Student: The target is Immunity protein 26, with this sequence: MKRQRITEGAILEINIENEYFIYAQVLLKGLGYAFFDYKSKDKIKKLNDLLECKVLFIIAVYDDVVTKGVWKKIGKLPIRHDLLIQPMKFIQDPYDFNKCELYDPNTGEVTPATKGECTNLERAAVWEANHVEDRIKDYYLGRPNVWVERLKLK

The starting design is a 68-residue minibinder: SAEEIREKRLARLKRIVRKVMKSPKADSLSEEEKQMLEGMDQALKAGDSIFDSRDIKQLARVNAKINQ

Co-folded model of the target and the binder:
């Protein structure tokens, strides 16, 4: 078992149930991952094909899936201009749903926010890698994902 | 597999949170830090593995302090 370092711009190859591959990129300072709308039964041959792909989502993931080699580092690309600054995330109090904050993944800063300001943002959660794999599988099957639903603004 | 990694990390998180809460150095933690630890402990006992990025970073900092 070979350990992998978390490296800015690294491209990760993710095997979905031995049926197809999808790809993600480690963002600046290792502060998150962008997941590309690219699905293929065969391993990618030209990494540059990812530069033109839509980004499905940008989230934090527990890094051990990368450092232990389950999500395989296969190369590196420059980080696209639109991925250099990650979007804000929301934090919502578990007991008072009107008590909201914005979390800046780029700096770690937290500021008070209204619920309205949190609309259309991702929750500031650290994802389990297997839940991410399920999210991607559900996306390509055209069905809702239970983890996305549970993490919606309440 | 990703699921095996998750299971091992959940077990490790449970151990870390408990160790930090029982440490003699825990008295130096702020009330916010103590409240975060208690919330994480309850969630982990309930089998919940989804935590705020802020809290995961804070746990790592507190754990490093306790182990130095």
């Amino acid at each position: 078992m070979k350990r992998q370092r978390i490296t800015e711009g690294a491209i990760l190859e993710i095997n979905i149930e031995n049926e197809y591959f999808i790809y993600a990129q480690v963002l600046l300072k290792g502060l998150g991952y962008a997941f590309f709308d690219y699905k293929s039964k065969d391993k990618i041959k030209k990494l540059n094909d990812l530069l033109e792909c839509k980004v499905l989502f940008i989230i934090a993931v527990y890094d051990d899936v990368v450092t232990k080699g389950v999500w395989k580092k296969i190369g590196k690309l420059p980080i696209r201009h639109d991925l250099l600054i990650q979007p804000m995330k929301f934090i919502q109090d578990p007991y008072d749903f009107n008590k909201c904050e914005l979390y800046d993944p780029n700096t770690g800063e937290v500021t008070p926010a209204t619920k309205g300001e949190c609309t259309n943002l991702e929750r500031a959660a650290v994802w389990e890698a297997n839940h991410v794999e399920d999210r991607i599988k559900d996306y390509y099957l055209g069905r809702p994902n239970v983890w996305v639903e549970r993490l919606k603004l309440k | 597999s990703a699921e095996e990694i998750r299971e091992k990390r959940l077990a490790r998180l449970k151990r870390i949170v408990r160790k930090v809460m029982k440490s003699p150095k825990a008295d130096s933690l702020s009330e916010e830090e103590k409240q975060m630890l208690e919330g994480m402990d309850q969630a982990l006992k309930a089998g919940d593995s989804i935590f705020d990025s802020r809290d995961i970073k804070q746990l790592a900092r507190v754990n490093a302090k306790i182990n130095q």

Where do they meet?

Tutor: The binder's first helix lies against the target's Val65, Val70 and acidic Asp64 and Glu128. A binder loop runs along target Val126 and reaches Trp147, while the third helix meets target Tyr62, Glu101 and Tyr103. All structures and binding effects here are computed rather than measured, and may be mistaken.

Student: How does a design with isoleucine in place of Ser53 bind compared with the start?

Tutor: It is predicted to bind more tightly and becomes the incumbent, the best design so far, on which further replacements are made. This third-helix position keeps its backbone hydrogen bond to target Ala124 and its contact with Tyr103. Isoleucine also nestles against target Ala60, Ala124, Ala125 and Val126, a nonpolar patch that probably suits it better than small, polar serine.

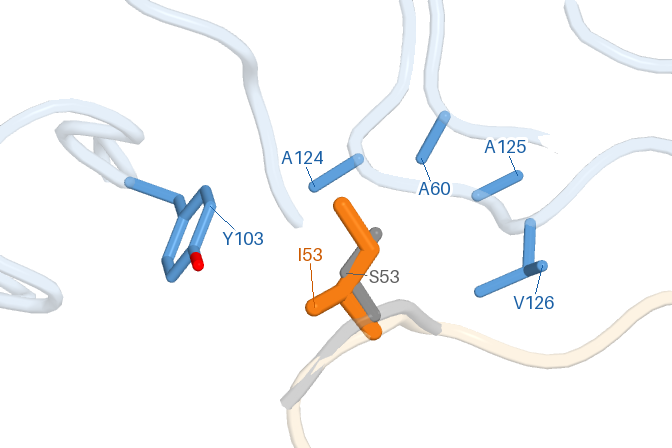
Isoleucine (orange) in place of Ser53 (gray), with target Ala60, Tyr103, Ala124, Ala125 and Val126 in blue. Throughout, dashed lines are the polar contacts of just the one model drawn; a bond that most other predictions lack is treated as absent in the text.

Student: Does leucine in place of Lys14 make a better binder?

Tutor: No, it is predicted to be comparable, so the incumbent stays. Neither residue at this first-helix position keeps contact with the target.

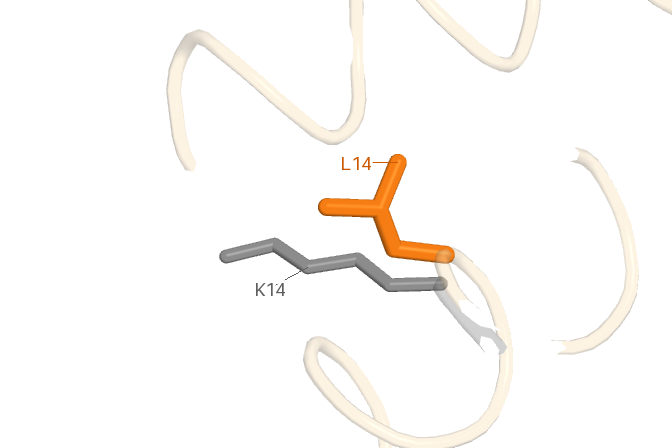
Leucine in place of Lys14, with no target residue near enough to draw.

Student: In which direction does arginine in place of Ser49 push binding?

Tutor: Downward, by prediction, so it is dropped. In the loop, serine hydrogen-bonds to target Glu128 and has a backbone hydrogen bond with Tyr62. Arginine only grazes both, perhaps being too long despite its complementary charge.

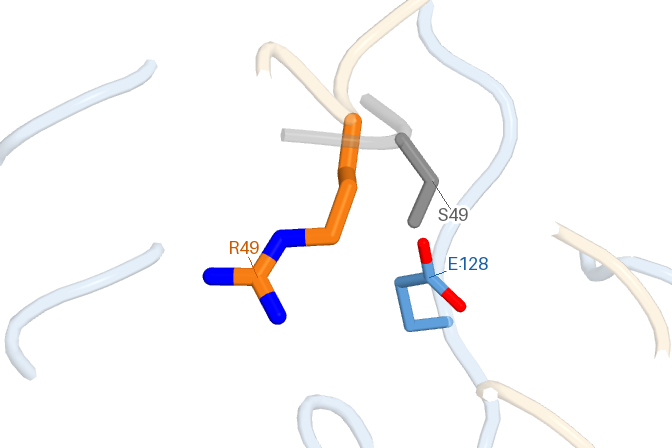
Arginine in place of Ser49, beside target Glu128.

Student: Which way does binding move with threonine in place of Ser49?

Tutor: Upward in the model, giving a new incumbent. Threonine retains both hydrogen bonds and also rests against target Glu128, plausibly because it keeps the hydroxyl while adding a methyl group.

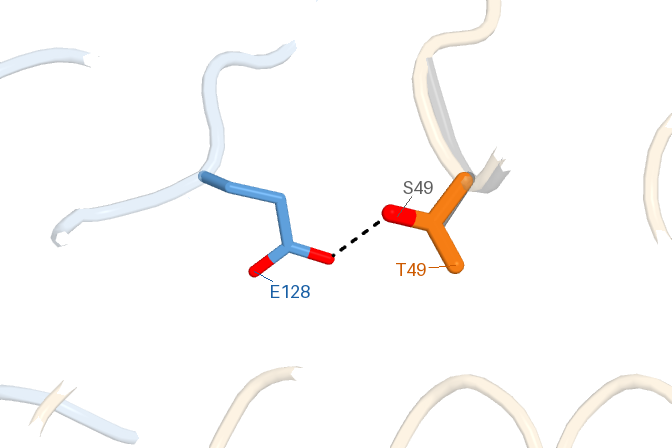
Threonine in place of Ser49, beside target Glu128.

Student: How does tyrosine in place of Ala2 compare with the incumbent?

Tutor: Predicted binding is weaker, so alanine stays. Alanine, near the first helix's start, touches target Ala129 and Asn130. Tyrosine leaves Ala129, hydrogen-bonds to target Glu133 and reaches Val65 and Val70. The binder's Ile5 loses both valines, suggesting the ring crowds it out.

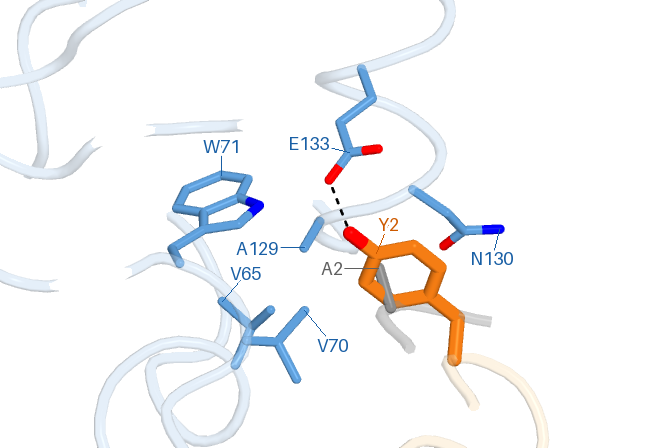
Tyrosine in place of Ala2, near target Val65, Val70, Asn130 and Glu133.

Student: Is asparagine in place of Arg6 an improvement?

Tutor: No, the prediction is comparable, and it is not kept. Both touch target Glu128 from the first helix. Asparagine adds a hydrogen bond to target Asn130, while binder Ile53 loses contact with target Ala60.

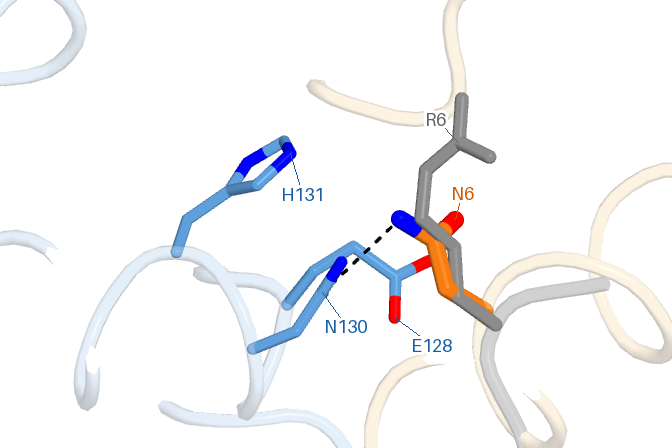
Asparagine in place of Arg6, near target Glu128, Asn130 and His131.

Student: Where do threonine in place of Ser1, serine in place of Arg6 and asparagine in place of Ile53 push binding?

Tutor: Sharply downward in the prediction, so the incumbent stands. Position 1 still hardly meets the target, and Ser6 gains hydrogen bonds to target Glu128 and Asn130. Asn53 gives up packing against target Ala60, Ala124 and Ala125. A polar amide on that patch is a likely cost, though the replacements are not separated.

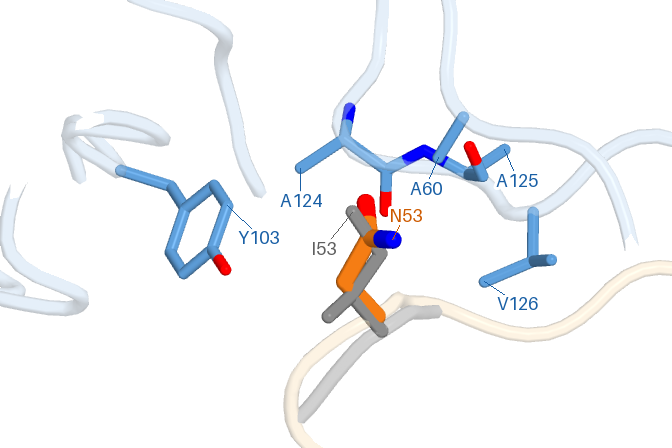
Asparagine in place of Ile53, among target Ala60, Tyr103, Ala124, Ala125 and Val126.

Student: Which way does binding move with leucine in place of Ile56?

Tutor: Predicted binding stays flat, and the incumbent remains. Both touch target Tyr62 from the third helix. Leucine adds target Val126, but binder Ile53 slips from target Ala60.

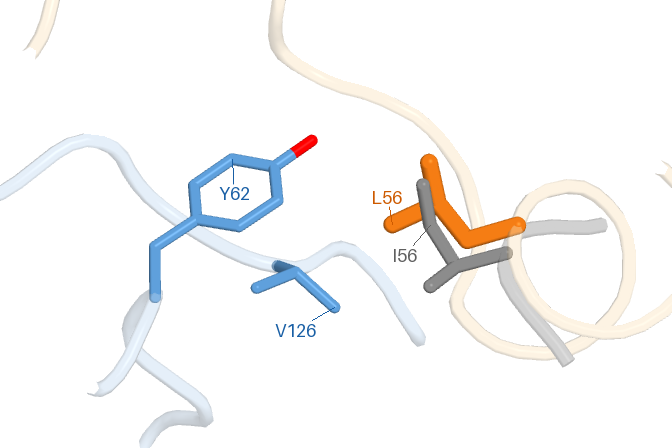
Leucine in place of Ile56, beside target Tyr62 and Val126.

Student: How does a design fare with threonine in place of Ile5, tyrosine in place of Arg6 and histidine in place of Arg54?

Tutor: It is predicted to bind far more weakly and is discarded. Position 5 loses target Val65, Lys68 and Val70, keeping Asp64, while position 6 still touches Glu128. In the third helix, position 54 loses target Ile91 and the salt bridge to Glu101. Either set of losses could matter.

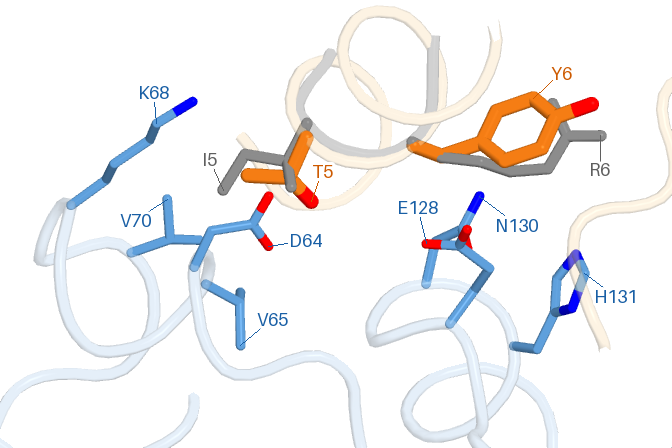
Threonine in place of Ile5 and tyrosine in place of Arg6, near target Asp64, Val65, Val70 and Glu128.

Student: Is the binder better with leucine in place of Ile5, proline in place of Asp52 and arginine in place of Lys65?

Tutor: Yes, it is predicted to be better, and all three carry forward. Leu5 has isoleucine's partners, Pro52 only brushes the target, as aspartate did, and Arg65 makes no lasting contact. Binder Ile56 gains target Val126. Proline might stiffen the loop, but the contacts single out no cause.

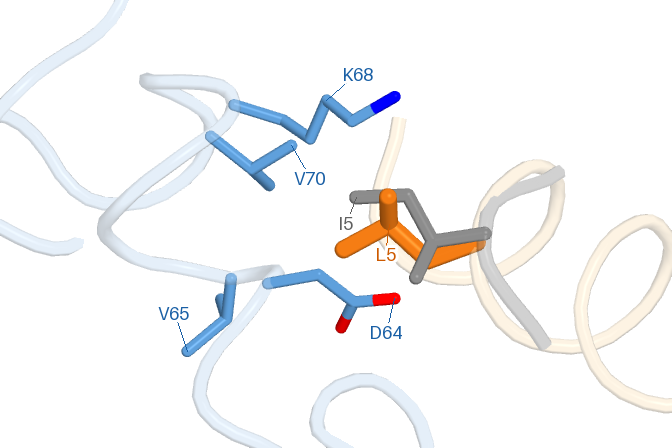
Leucine in place of Ile5, among target Asp64, Val65, Lys68 and Val70.

Student: In which direction do asparagine in place of Asp48, leucine in place of Phe51 and leucine in place of Ile56 push binding?

Tutor: Upward, as modelled, making this the incumbent. Position 48 loses its salt bridge to target Arg150, while positions 51 and 56 keep their contacts. Binder Ile50 gains target Trp127 and Leu151, and binder Arg54 gains Ile91, though binder Ile53 loses Ala60 and Val126. The loop may settle better, but this design alone cannot apportion credit.

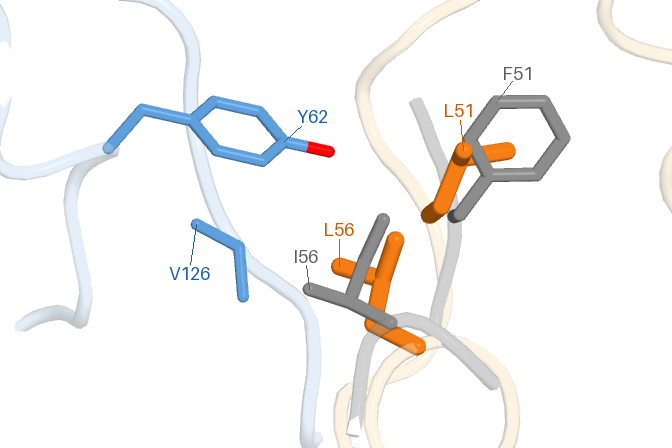
Leucines in place of Phe51 and Ile56, near target Tyr62 and Val126.

Student: Which way does binding move with histidine in place of Arg6?

Tutor: The prediction moves upward, and histidine is kept. It retains target Glu128 and adds packing and a hydrogen bond with Asn130, which binder Glu3 now also bonds to. Asparagine here reached Asn130 without benefit, so the ring's fit or the Glu3 bond may make the difference.

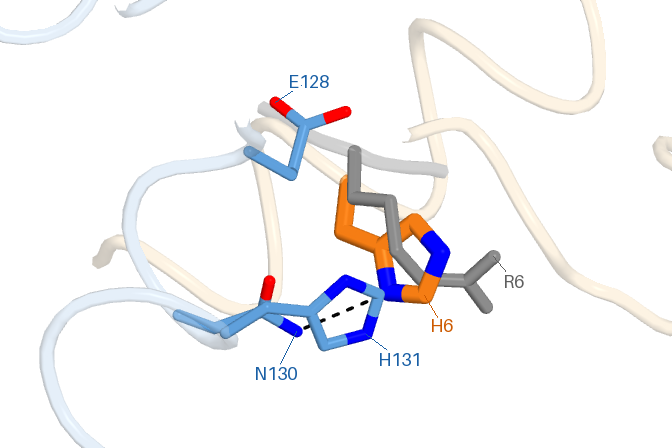
Histidine in place of Arg6, near target Glu128, Asn130 and His131.

Student: How does leucine in place of Ile50 compare?

Tutor: Its computed binding is far weaker, so isoleucine stays. This loop position still touches target Trp127, Trp147 and Leu151 but loses His131. The pocket may need isoleucine's branching, although so small a contact change hardly explains so large a drop.

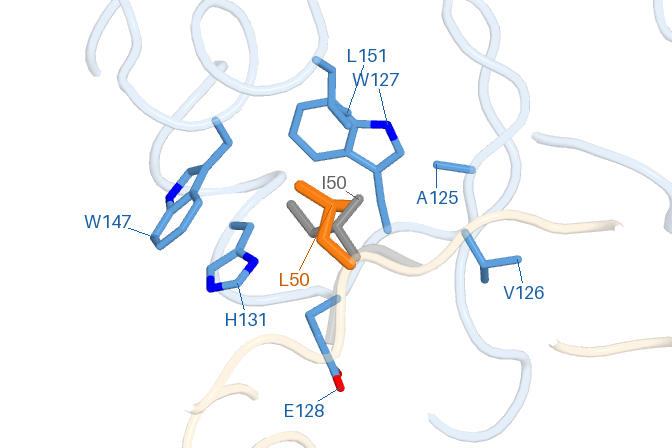
Leucine in place of Ile50, among target Trp127, His131, Trp147 and Leu151.

Student: Does methionine in place of Arg9 make a better binder?

Tutor: No, it is predicted to be worse and is dropped. Methionine preserves this first-helix position's packing against target Tyr62 and Glu128. Being uncharged, it loses the salt bridges to Asp64 and Glu128, the likely cost.

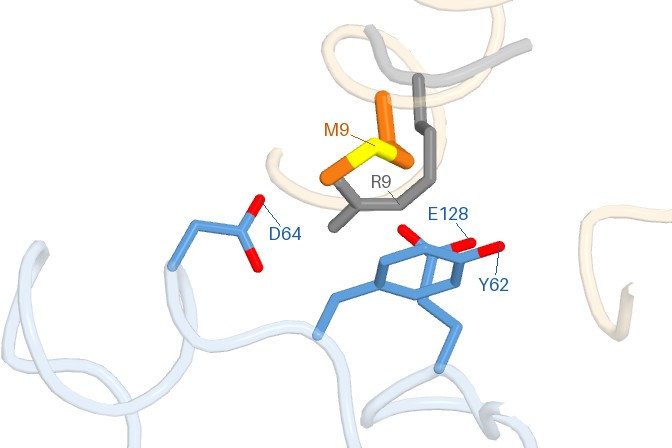
Methionine in place of Arg9, near target Tyr62, Asp64 and Glu128.

Student: Where does serine in place of Ala2 push binding?

Tutor: Nowhere, by prediction, so alanine remains. Serine keeps target Ala129 and Asn130 and adds a hydrogen bond to Glu133, which may merely replace one with water.

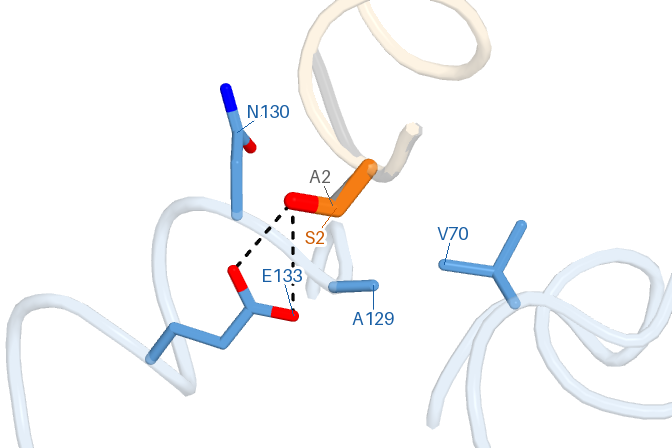
Serine in place of Ala2, near target Ala129, Asn130 and Glu133.

Student: Which way does binding move with tyrosine in place of Arg9?

Tutor: Steeply downward in the model, so arginine stays. Packing against target Tyr62 and Glu128 survives, but the salt bridges again vanish. The rigid ring may also fit less readily than methionine.

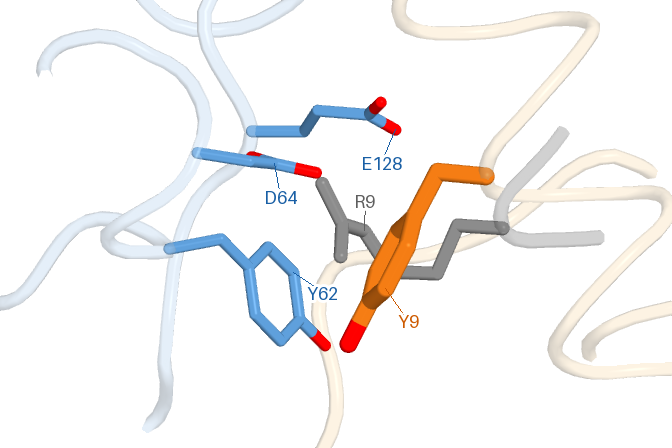
Tyrosine in place of Arg9, near target Tyr62, Asp64 and Glu128.

Student: How does a design bind with alanine in place of Leu51, valine in place of Ile53 and serine in place of Arg54?

Tutor: More weakly than the incumbent, as predicted here, so none is kept. Positions 51 and 53 retain their contacts, whereas Ser54 loses target Ile91 and Glu101. That loss is a suspect, but the other two side chains also shrink.

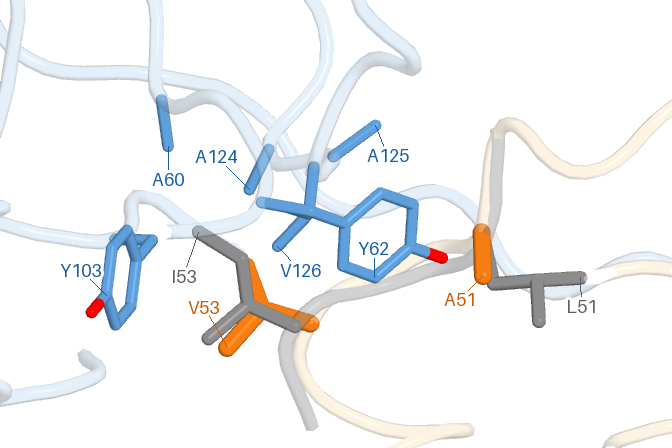
Valine in place of Ile53 and alanine in place of Leu51, near target Tyr62, Tyr103, Ala124 and Val126.

Student: Is phenylalanine in place of Leu51 better?

Tutor: No, it is predicted to be worse, so leucine stays. Both make the backbone hydrogen bond to target Val126, and binder Glu3 loses its bond to target Asn130. The local contacts offer no explanation, but this reversal suggests Leu51 contributed to the earlier gain.

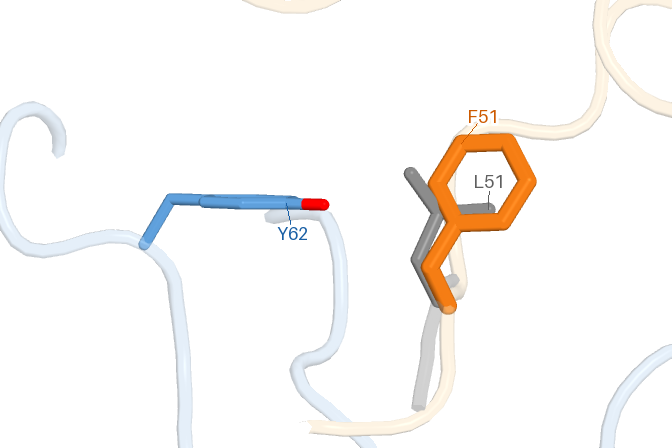
Phenylalanine in place of Leu51, beside target Tyr62.

Student: In which direction do leucine in place of Ser1, asparagine in place of Leu5 and alanine in place of Leu56 push binding?

Tutor: Far downward in the prediction, and the incumbent holds. Position 1 remains peripheral. Asn5 loses leucine's packing against target Asp64, Val65 and Val70, and Ala56 no longer reaches target Tyr62 or Val126. The combined loss of nonpolar contact is the probable cause.

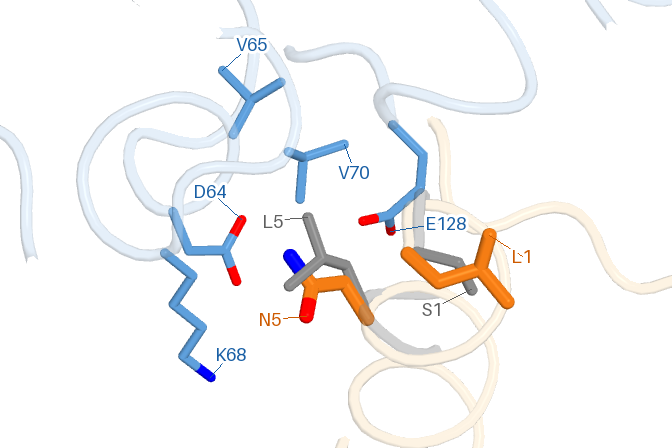
Asparagine in place of Leu5 and leucine in place of Ser1, near target Asp64, Val65 and Val70.

Student: Which design is best overall?

Tutor: The incumbent carrying Leu5, His6, Asn48, Thr49, Leu51, Pro52, Ile53, Leu56 and Arg65 is predicted to bind far better than the start, with a confidently modelled interface. Its sequence is: SAEELHEKRLARLKRIVRKVMKSPKADSLSEEEKQMLEGMDQALKAGNTILPIRDLKQLARVNARINQ

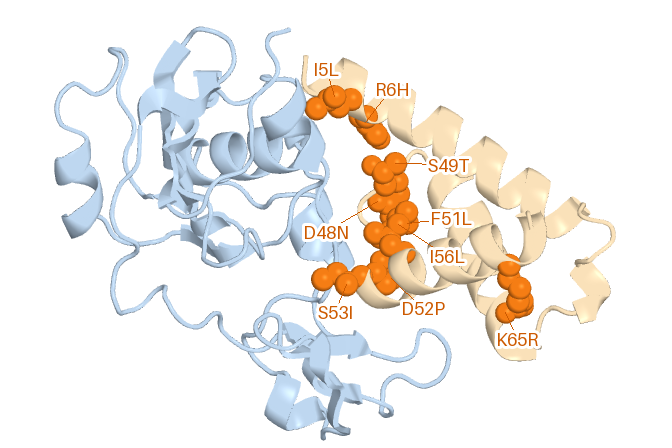
The final complex, with the target pale blue, the binder pale orange and side chains differing from the start as orange spheres.

Student: What does this target want from a binder?

Tutor: The predictions favor closely fitted nonpolar side chains: isoleucine at binder position 50 against target Trp127 and Trp147, and isoleucine at 53 by target Tyr103 and Ala125. They also favor arginine at 9, pairing with target Asp64 and Glu128, threonine at 49 by Glu128, histidine at 6 by Asn130, and leucine over phenylalanine at 51. Less directly, combined replacements support leucine or isoleucine at 5 and 56, and arginine at 54 facing target Glu101.

They disfavor bulk at binder positions 2 and 49, losing the charge at 9, and probably small or polar residues at 5, 53 and 56. At position 50, even leucine is a poor substitute, and an added hydrogen bond is not by itself enough to improve predicted binding.